# Side-chain substitutions in an antibody against a HicB-like antitoxin

The target is a bacterial HicB-like antitoxin domain-containing protein.

Target sequence: MKQKVLNYTAVFQKEPDGGYTVFVPMLPGCVSYGEDLEEAKKMINEAIELYIESLSEHKEEIPTEENIFYSQININPSKLNTSYA

Starting antibody Fv, with heavy (H:) and light (L:) chains each numbered sequentially: VH: QVQLVQSGAEVKKPGASVKVSCKASGYIKPYQRMNWMRQAPGQGLEWMGWIVPVGNSTTYADKFQGRVTFTLDTSISTAYMELSRLRSDDTAVYYCARQNFGRGGYGLDYWGQGTLVTVSS VL: DVVMTQSPLSLPVTLGQPASISCRSSQSLLRSSGKNYLHWYLQKPGQSPQLLIYLASNRFSGVPDRFSGSGSGTDFTLKISRVEAEDVGVYYCMQSYDLRPTFGQGTKLEIK

Folding the sequences together gives this model.
Amino acid sequence: MKQKVLNYTAVFQKEPDGGYTVFVPMLPGCVSYGEDLEEAKKMINEAIELYIESLSEHKEEIPTEENIFYSQININPSKLNTSYA
Amino acid sequence: QVQLVQSGAEVKKPGASVKVSCKASGYIKPYQRMNWMRQAPGQGLEWMGWIVPVGNSTTYADKFQGRVTFTLDTSISTAYMELSRLRSDDTAVYYCARQNFGRGGYGLDYWGQGTLVTVSS
Amino acid sequence: DVVMTQSPLSLPVTLGQPASISCRSSQSLLRSSGKNYLHWYLQKPGQSPQLLIYLASNRFSGVPDRFSGSGSGTDFTLKISRVEAEDVGVYYCMQSYDLRPTFGQGTKLEIK
């Protein structure tokens, strides 16, 4: 019997004072931090596991990314009509 | 050294709303949850929920779902808790407390001084 | 929800004597990392709570070494090796294993 692997996209934000904030868009409030990318990945993995276990314990539906796609969209700033204060 | 300074005591009538502020002395990191607790006179601590800056995400205890709203203004490092349709049994001291959400959190390391909300007719 | 149960609820202690407070959870607080997501707080009279012990056994900054935490899984203990007058107050355990933390009922420590 094959078990389905749950996959989640994590977003890493470099902090001004160093390290990375990491969060999972599909799991609201699932966040962590690491001093470098390797640590941040380990921390968010544990946070995701905790999050999913909590949802299951509270009998809540576990979100998936099956119909979600992420892409970067490039915008040329020189073509924008922008006003700055 | 983080300090959390809450707004002053409030007296409210049943049916009103109250909004308590909690200002942090420094920058609130995107991963740091701000928790809200309350403590009725002579009673223990009761968790109400938390808000975290990244994703602007909230979680409320079931008891308060539908009556409480947490907001955060990161530009002034201030969290807010608004509780509506107040009842006399909402009389309590309300606390904010910071939680670092690293590897499962390190507890609530810094607490505000508390805000007494009295609900009486 | 994870239920946290403290005992005793009232703890009169003679100055200079040891004290022990028990906290039991309705489920294990131990993660595969080896960490127990259990924390201890002291609320002194007229004050807000302050963190004493995090992750079952780690003293928070500035906490005297007469305070120690132990235990794993579902059973945890806070010990004070020699009680001082400034230790009076209400002690709470709290779990952060679940996303929705819960507190024990509190243990009031008094000098008799």
């Amino acid at each position: 019997m094959k078990q389905k692997v749950l996959n989640y996209t994590a977003v890493f934000q470099k902090e001004p004072d160093g390290g990375y904030t990491v969060f999972v868009p599909m799991l609201p409030g699932c966040v962590s931090y690491g001093e470098d990318l390797e640590e941040a990945k380990k921390m968010i993995n544990e946070a995701i596991e905790l999050y999913i276990e909590s949802l299951s314990e509270h009998k809540e539906e576990i979100p998936t990314e099956e119909n979600i796609f992420y892409s970067q969209i490039n915008i040329n700033p020189s073509k924008l009509n922008t006003s700055y204060a | 050294q983080v300090q959390l300074v809450q707004s002053g005591a409030e007296v409210k009538k049943p049916g009103a709303s109250v909004k308590v502020s909690c200002k942090a002395s420094g920058y609130i990191k995107p991963y740091q949850r701000m928790n809200w607790m309350r403590q009725a006179p002579g009673q223990g601590l009761e968790w109400m929920g938390w808000i975290v800056p990244v994703g602007n995400s909230t979680t409320y205890a079931d008891k308060f779902q539908g009556r409480v709203t947490f907001t955060l203004d990161t530009s002034i490092s201030t969290a807010y808790m608004e509780l509506s349709r107040l009842r006399s049994d909402d009389t309590a001291v309300y606390y904010c407390a910071r939680q670092n959400f690293g590897r499962g959190g390190y507890g609530l390391d810094y607490w505000g001084q508390g805000t007494l909300v009295t609900v009486s007719s | 929800d994870v239920v946290m149960t403290q005992s005793p609820l009232s703890l009169p202690v003679t100055l200079g004597q040891p004290a022990s407070i028990s906290c039991r959870s309705s489920q294990s607080l131990l993660r595969s990392s080896g960490k127990n997501y259990l924390h201890w707080y002291l609320q002194k009279p007229g004050q807000s709570p302050q963190l004493l012990i995090y992750l079952a056994s780690n003293r928070f900054s500035g906490v005297p070494d007469r305070f120690s935490g132990s235990g794993s899984g579902t059973d945890f203990t806070l010990k004070i090796s020699r009680v001082e007058a400034e230790d009076v107050g209400v002690y709470y355990c709290m779990q952060s294993y679940d996303l929705r933390p819960t507190f024990g009922q509190g243990t009031k420590l008094e000098i008799k």

Every structure and outcome here is a computed prediction, and none has been measured.

## 1. H:Phe101→Leu

With H:Phe101→Leu in CDR-H3, the antibody is predicted to bind better. The phenylalanine rests against target Ser32, whereas leucine meets the neighbouring strand residue, Val31. Pairing two aliphatic side chains probably makes a better hydrophobic fit. This design becomes the template, the running best on which further substitutions are made.

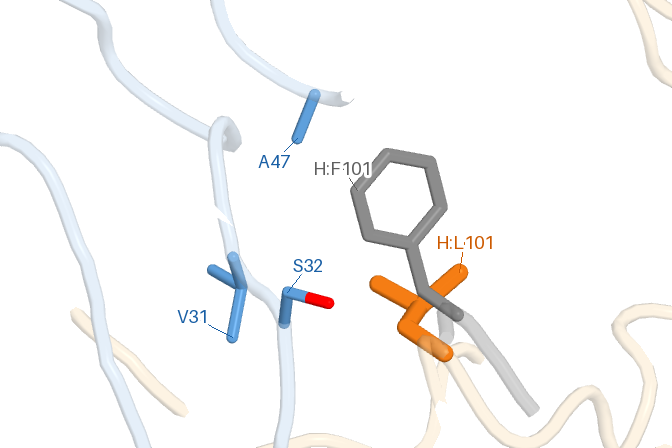
H:Phe101→Leu, with the old side chain in gray, the new one in orange, and target Val31, Ser32 and Ala47 in blue. The close-ups each come from a single predicted structure, whose polar contacts are dashed; the text goes by what most predictions agree on, which may be fewer bonds.

## 2. L:Arg31→Leu

L:Arg31→Leu in CDR-L1 makes predicted binding much stronger. Both side chains lie against Glu46 and Leu50 on a target helix, but leucine gives up a salt bridge to Glu53. It may simply suit the nonpolar surface around Leu50 better. Elsewhere, some heavy-chain packing is lost, while H:Gly102 and L:Ser32 gain hydrogen bonds and H:Arg103 pairs with target Glu39. The substitution joins the template.

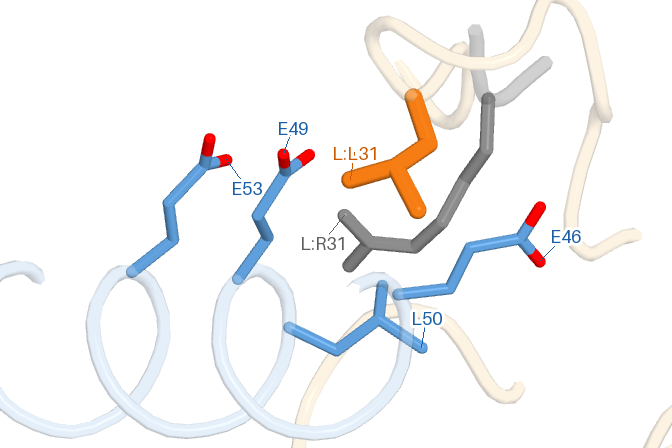
L:Arg31→Leu beside target Glu46, Glu49, Leu50 and Glu53.

## 3. H:Leu101→Thr

H:Leu101→Thr is predicted to be neutral. Threonine keeps the contact with target Val31 and also touches Ser32, while H:Tyr106 gains a hydrogen bond to the target backbone. A smaller, partly polar residue seems acceptable here if it still reaches Val31. The template keeps leucine.

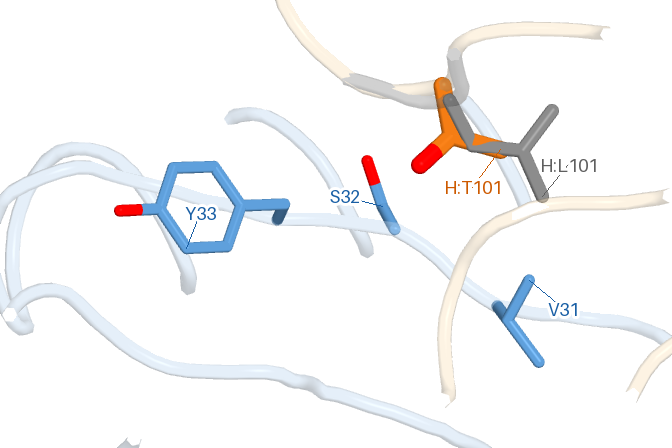
H:Leu101→Thr with target Val31, Ser32 and Tyr33.

## 4. H:Lys29→Ser

H:Lys29→Ser in CDR-H1 leaves predicted binding about the same. A salt bridge to target Asp17 gives way to a hydrogen bond with Glu15. Nearby, H:Tyr27 and H:Tyr31 gain hydrogen bonds, but H:Pro30 and H:Tyr31 lose packing. These changes appear to cancel, and lysine stays.

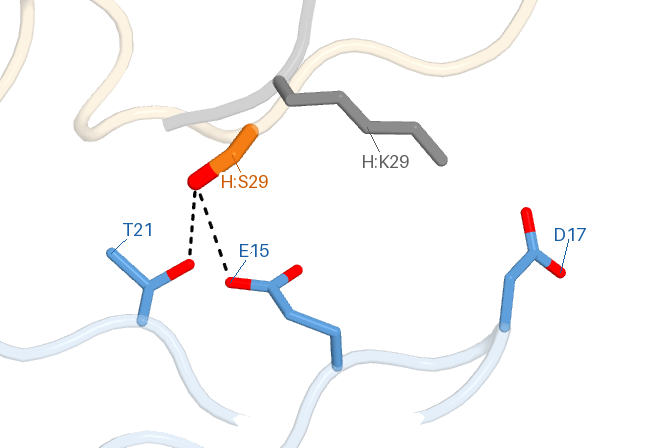
H:Lys29→Ser near target Glu15, Asp17 and Thr21.

## 5. H:Tyr106→Phe

After H:Tyr106→Phe in CDR-H3, the modelled interface is about as good as before. Without its hydroxyl, the ring moves from target Leu50 to Met43, exchanging one hydrophobic partner for another. The loop also trades polar contacts, gaining hydrogen bonds to target Tyr33 and losing the Glu39 salt bridge. Tyrosine is retained.

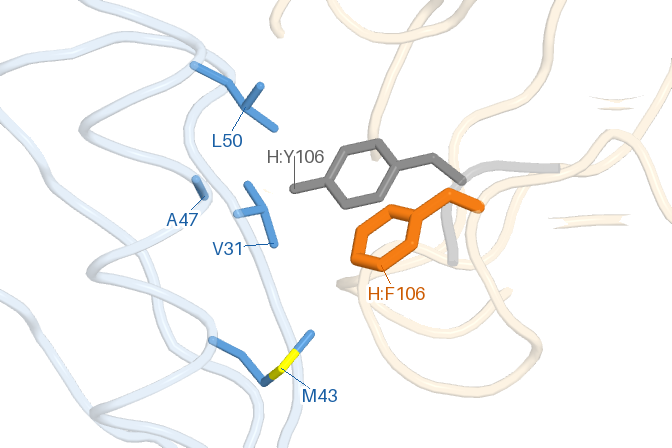
H:Tyr106→Phe among target Val31, Met43, Ala47 and Leu50.

## 6. L:Lys35→Tyr

The CDR-L1 substitution L:Lys35→Tyr is predicted to make little difference. Lysine both lies against target Glu46 and forms a salt bridge with it, while tyrosine preserves only the packing. The charge pair therefore looks dispensable, perhaps because L:Ser33 and L:Tyr37 also offer this glutamate hydrogen bonds. The template is unchanged.

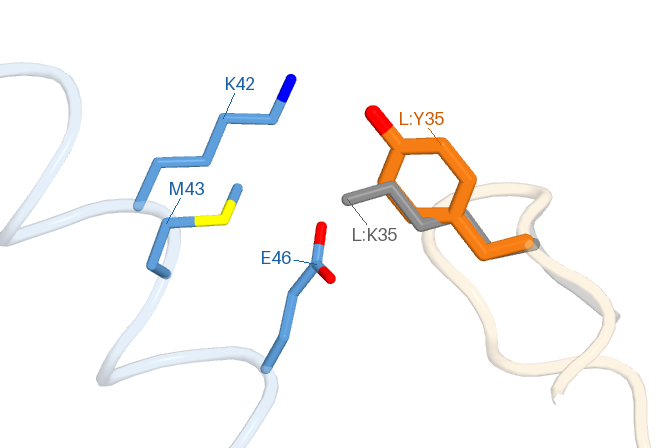
L:Lys35→Tyr alongside target Lys42, Met43 and Glu46.

## 7. L:Gln27→Tyr

With L:Gln27→Tyr, also in CDR-L1, predicted binding holds steady. Glutamine only grazes target Glu57, whereas tyrosine settles against it and hydrogen-bonds to Glu53. The added contacts bring no clear benefit, possibly because those glutamates are equally well served by water. Glutamine remains.

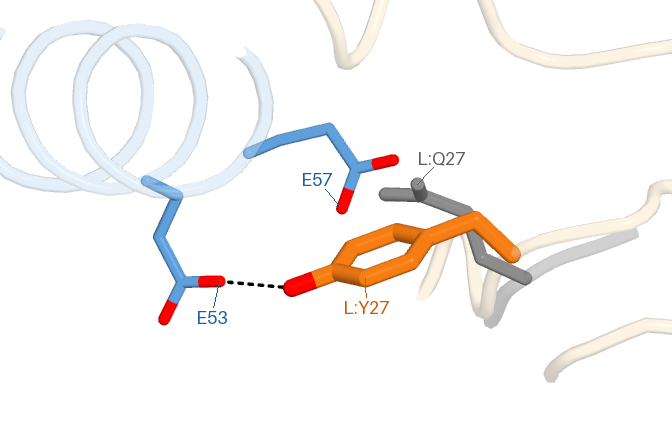
L:Gln27→Tyr with target Glu53 and Glu57.

## 8. H:Val52→Thr

H:Val52→Thr in CDR-H2 is predicted to be neutral. Threonine has nearly the shape of valine and sits against target Val31 just as valine does, which may explain the tolerance. Salt bridges to target Glu39 and Glu60 disappear elsewhere without an evident net cost. The template keeps valine.

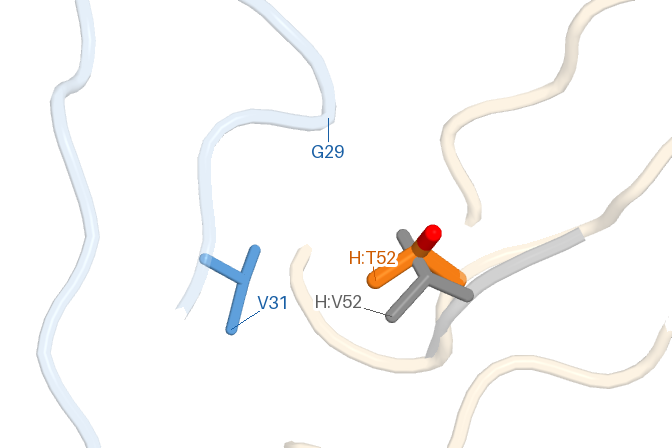
H:Val52→Thr next to target Gly29 and Val31.

## 9. L:Lys35→Arg

The design carrying L:Lys35→Arg is predicted to bind about as well as the template. Arginine preserves the salt bridge to target Glu46, while its packing shifts from that residue to Met43. One long, positive side chain seems to serve as well as the other, and lysine stays.

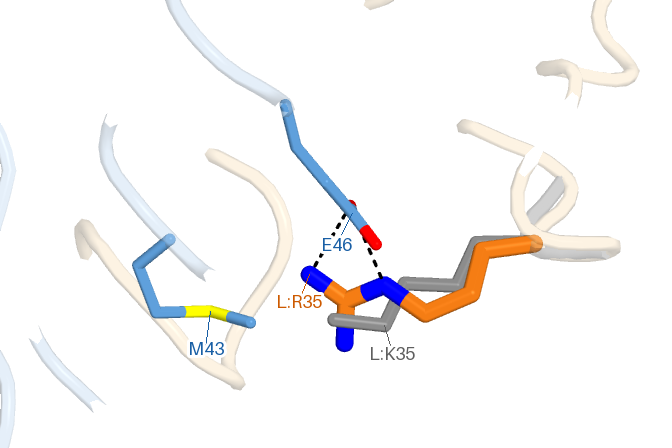
L:Lys35→Arg beside target Met43 and Glu46.

## 10. H:Gly104→Arg

With H:Gly104→Arg in CDR-H3, the modelled interface improves. Neither residue makes a lasting contact with the target, and H:Tyr31 and H:Arg103 lose their contacts with target Thr21 and Glu35, respectively. The contacts thus do not explain the gain. Replacing glycine might restrain the loop, or the positive charge might complement this acidic site from a distance. The substitution is carried forward.

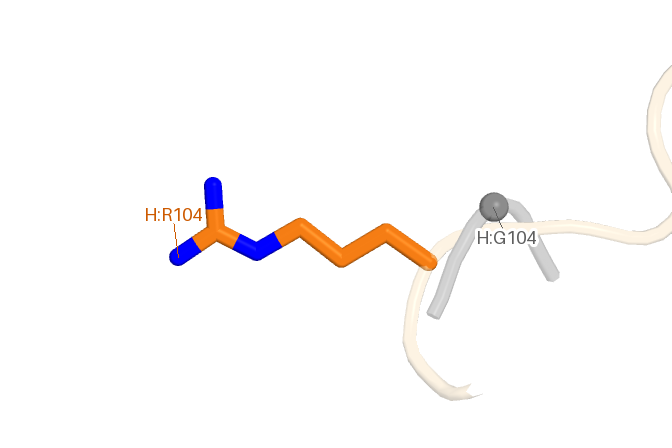
H:Gly104→Arg, with no target residue near enough to be drawn.

## 11. H:Arg103→Pro

Predicted binding is essentially unchanged by H:Arg103→Pro in CDR-H3. Proline cannot keep arginine's salt bridge to target Glu39, but it still touches that residue and adds Met43. The new packing may offset both the missing charge and the loss of the H:Gly102 hydrogen bond to target Ser32. Arginine is retained.

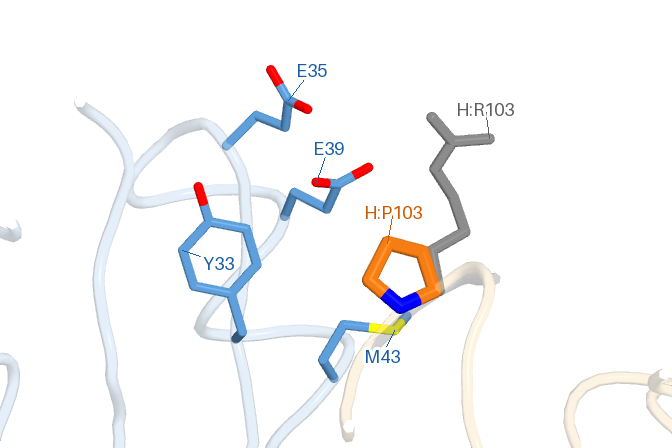
H:Arg103→Pro with target Tyr33, Glu35, Glu39 and Met43.

## 12. H:Gly102→Leu

H:Gly102→Leu in CDR-H3 makes predicted binding much weaker. Glycine hydrogen-bonds through its backbone to target Ser32, whereas leucine presses against Glu46 and Ala47 on the helix. H:Arg103 and H:Tyr106 also lose their packing on target Glu39 and Leu50. A bulky side chain probably pushes the loop out of place, and the template keeps glycine.

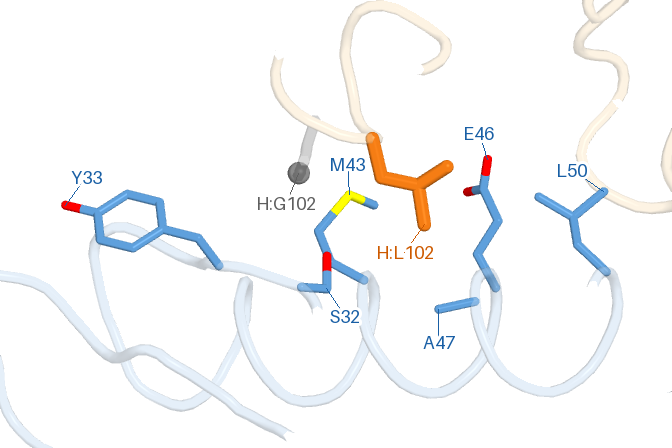
H:Gly102→Leu among target Ser32, Tyr33, Met43, Glu46, Ala47 and Leu50.

## 13. H:Tyr31→Val

H:Tyr31→Val in CDR-H1 is predicted to be deleterious. The tyrosine lies against target Tyr33, while valine contacts Thr21, Phe23 and Val31 on the strands. Meanwhile H:Pro30 and H:Val52 lose their packing, suggesting that the shorter residue finds its partners at the expense of other binder residues. Tyrosine stays.

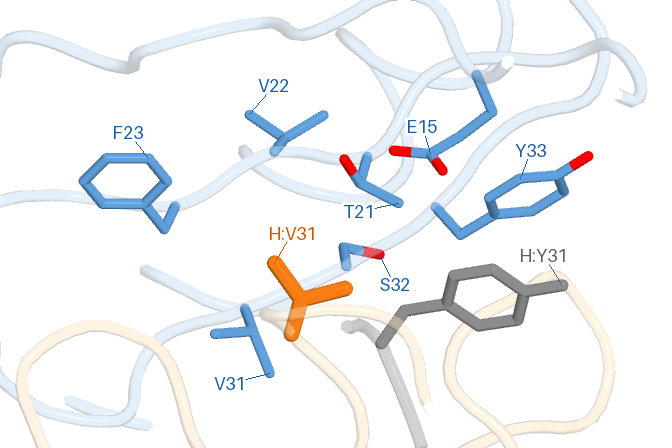
H:Tyr31→Val with target Glu15, Thr21, Val22, Phe23, Val31, Ser32 and Tyr33.

## 14. H:Leu101→Asn

With H:Leu101→Asn, the antibody is predicted to bind worse. Asparagine leaves target Val31 for Tyr33, and H:Gly102 loses its hydrogen bond to target Ser32. Although close to leucine in size, the polar amide is likely a poor partner for valine. Leucine and threonine both reach target Val31, while the less favored phenylalanine and asparagine do not. Leucine is kept.

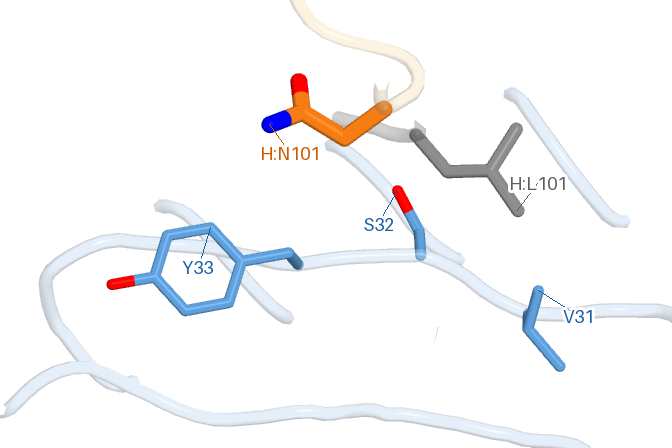
H:Leu101→Asn beside target Val31, Ser32 and Tyr33.

## 15. H:Arg33→Glu

After H:Arg33→Glu in CDR-H1, the modelled interface deteriorates sharply. Either residue merely brushes target Gly29, so direct contact does not account for the effect. In CDR-H3, however, contacts with target Val31, Ser32 and Glu39 are lost. Reversing the charge may unsettle that loop and be unfavorable near an acidic target. Arginine remains.

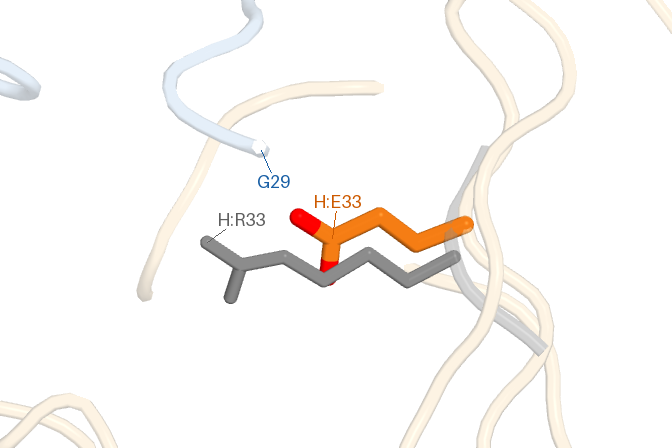
H:Arg33→Glu near target Gly29.

## 16. H:Tyr31→Leu

H:Tyr31→Leu is predicted to be strongly deleterious. Like valine, leucine abandons target Tyr33, this time for Thr21, Val22, Phe23 and Val31. Both H:Val52 and H:Val54 lose their hold on target Val31. An aliphatic residue here appears to compete with CDR-H2 for the same hydrophobic patch. The template keeps tyrosine.

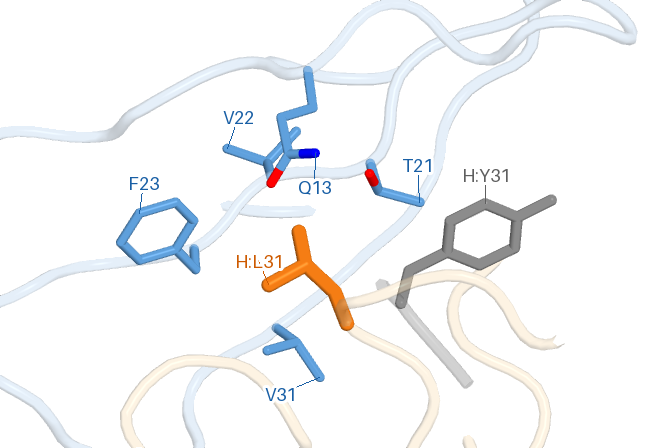
H:Tyr31→Leu, with the old binder overlaid on the new pose, beside target Gln13, Thr21, Val22, Phe23 and Val31.

## 17. L:Lys35→Arg

L:Lys35→Arg, now on the template containing H:Arg104, is again predicted to be neutral. Arginine keeps the salt bridge to target Glu46 but loses lysine's packing against it, and H:Arg103 picks up target Met43. The conserved charge apparently makes this a mild change, and lysine stays.

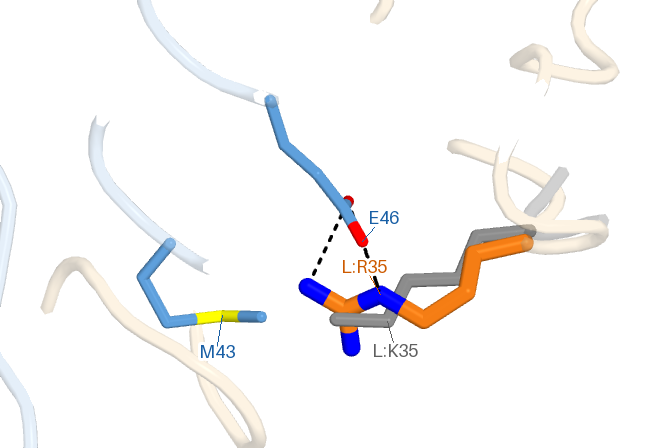
L:Lys35→Arg with target Met43 and Glu46.

## The best design and what the target wants

The best design is number 10, which combines H:Phe101→Leu + L:Arg31→Leu + H:Gly104→Arg. It is predicted to bind far better than the starting antibody, and its interface is modelled with confidence.

Its sequence: VH: QVQLVQSGAEVKKPGASVKVSCKASGYIKPYQRMNWMRQAPGQGLEWMGWIVPVGNSTTYADKFQGRVTFTLDTSISTAYMELSRLRSDDTAVYYCARQNLGRRGYGLDYWGQGTLVTVSS VL: DVVMTQSPLSLPVTLGQPASISCRSSQSLLLSSGKNYLHWYLQKPGQSPQLLIYLASNRFSGVPDRFSGSGSGTDFTLKISRVEAEDVGVYYCMQSYDLRPTFGQGTKLEIK

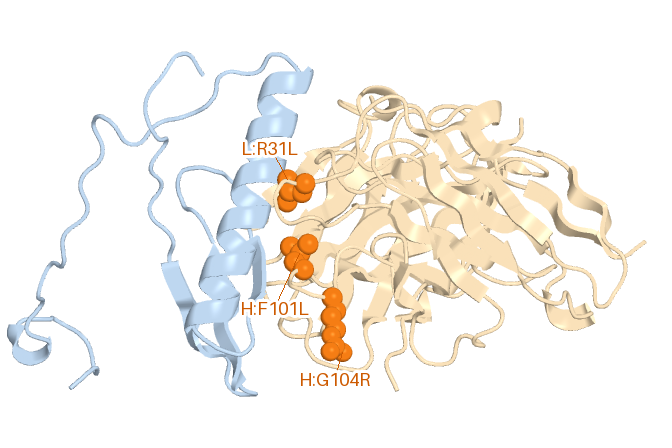
The whole final complex, with the target in pale blue, the antibody in pale orange, and side chains that differ from the start as orange spheres.

On the target's strands, the predictions favor modestly sized side chains against Val31: leucine or threonine at H:101 and valine or threonine at H:52, with H:Val54 alongside. They also favor tyrosine at H:31, facing target Tyr33, and glycine at H:102, next to target Ser32. Arginine is preferred over glutamate at H:33 and over glycine at H:104, despite little or no direct contact.

On the helical side, the predictions favor leucine over arginine at L:31, against target Glu46 and Leu50, even at the price of a salt bridge. Around it, L:Ser32, L:Ser33, L:Tyr37, L:Tyr97 and L:Asp98 supply hydrogen bonds, and L:Leu99 lies against target Tyr51, although none of these was varied. Individual salt bridges from H:29, H:103 and L:35 look replaceable.

The substitutions to avoid, according to the predictions, are bulk at H:102, a negative charge at H:33, valine or leucine at H:31, and phenylalanine or asparagine at H:101.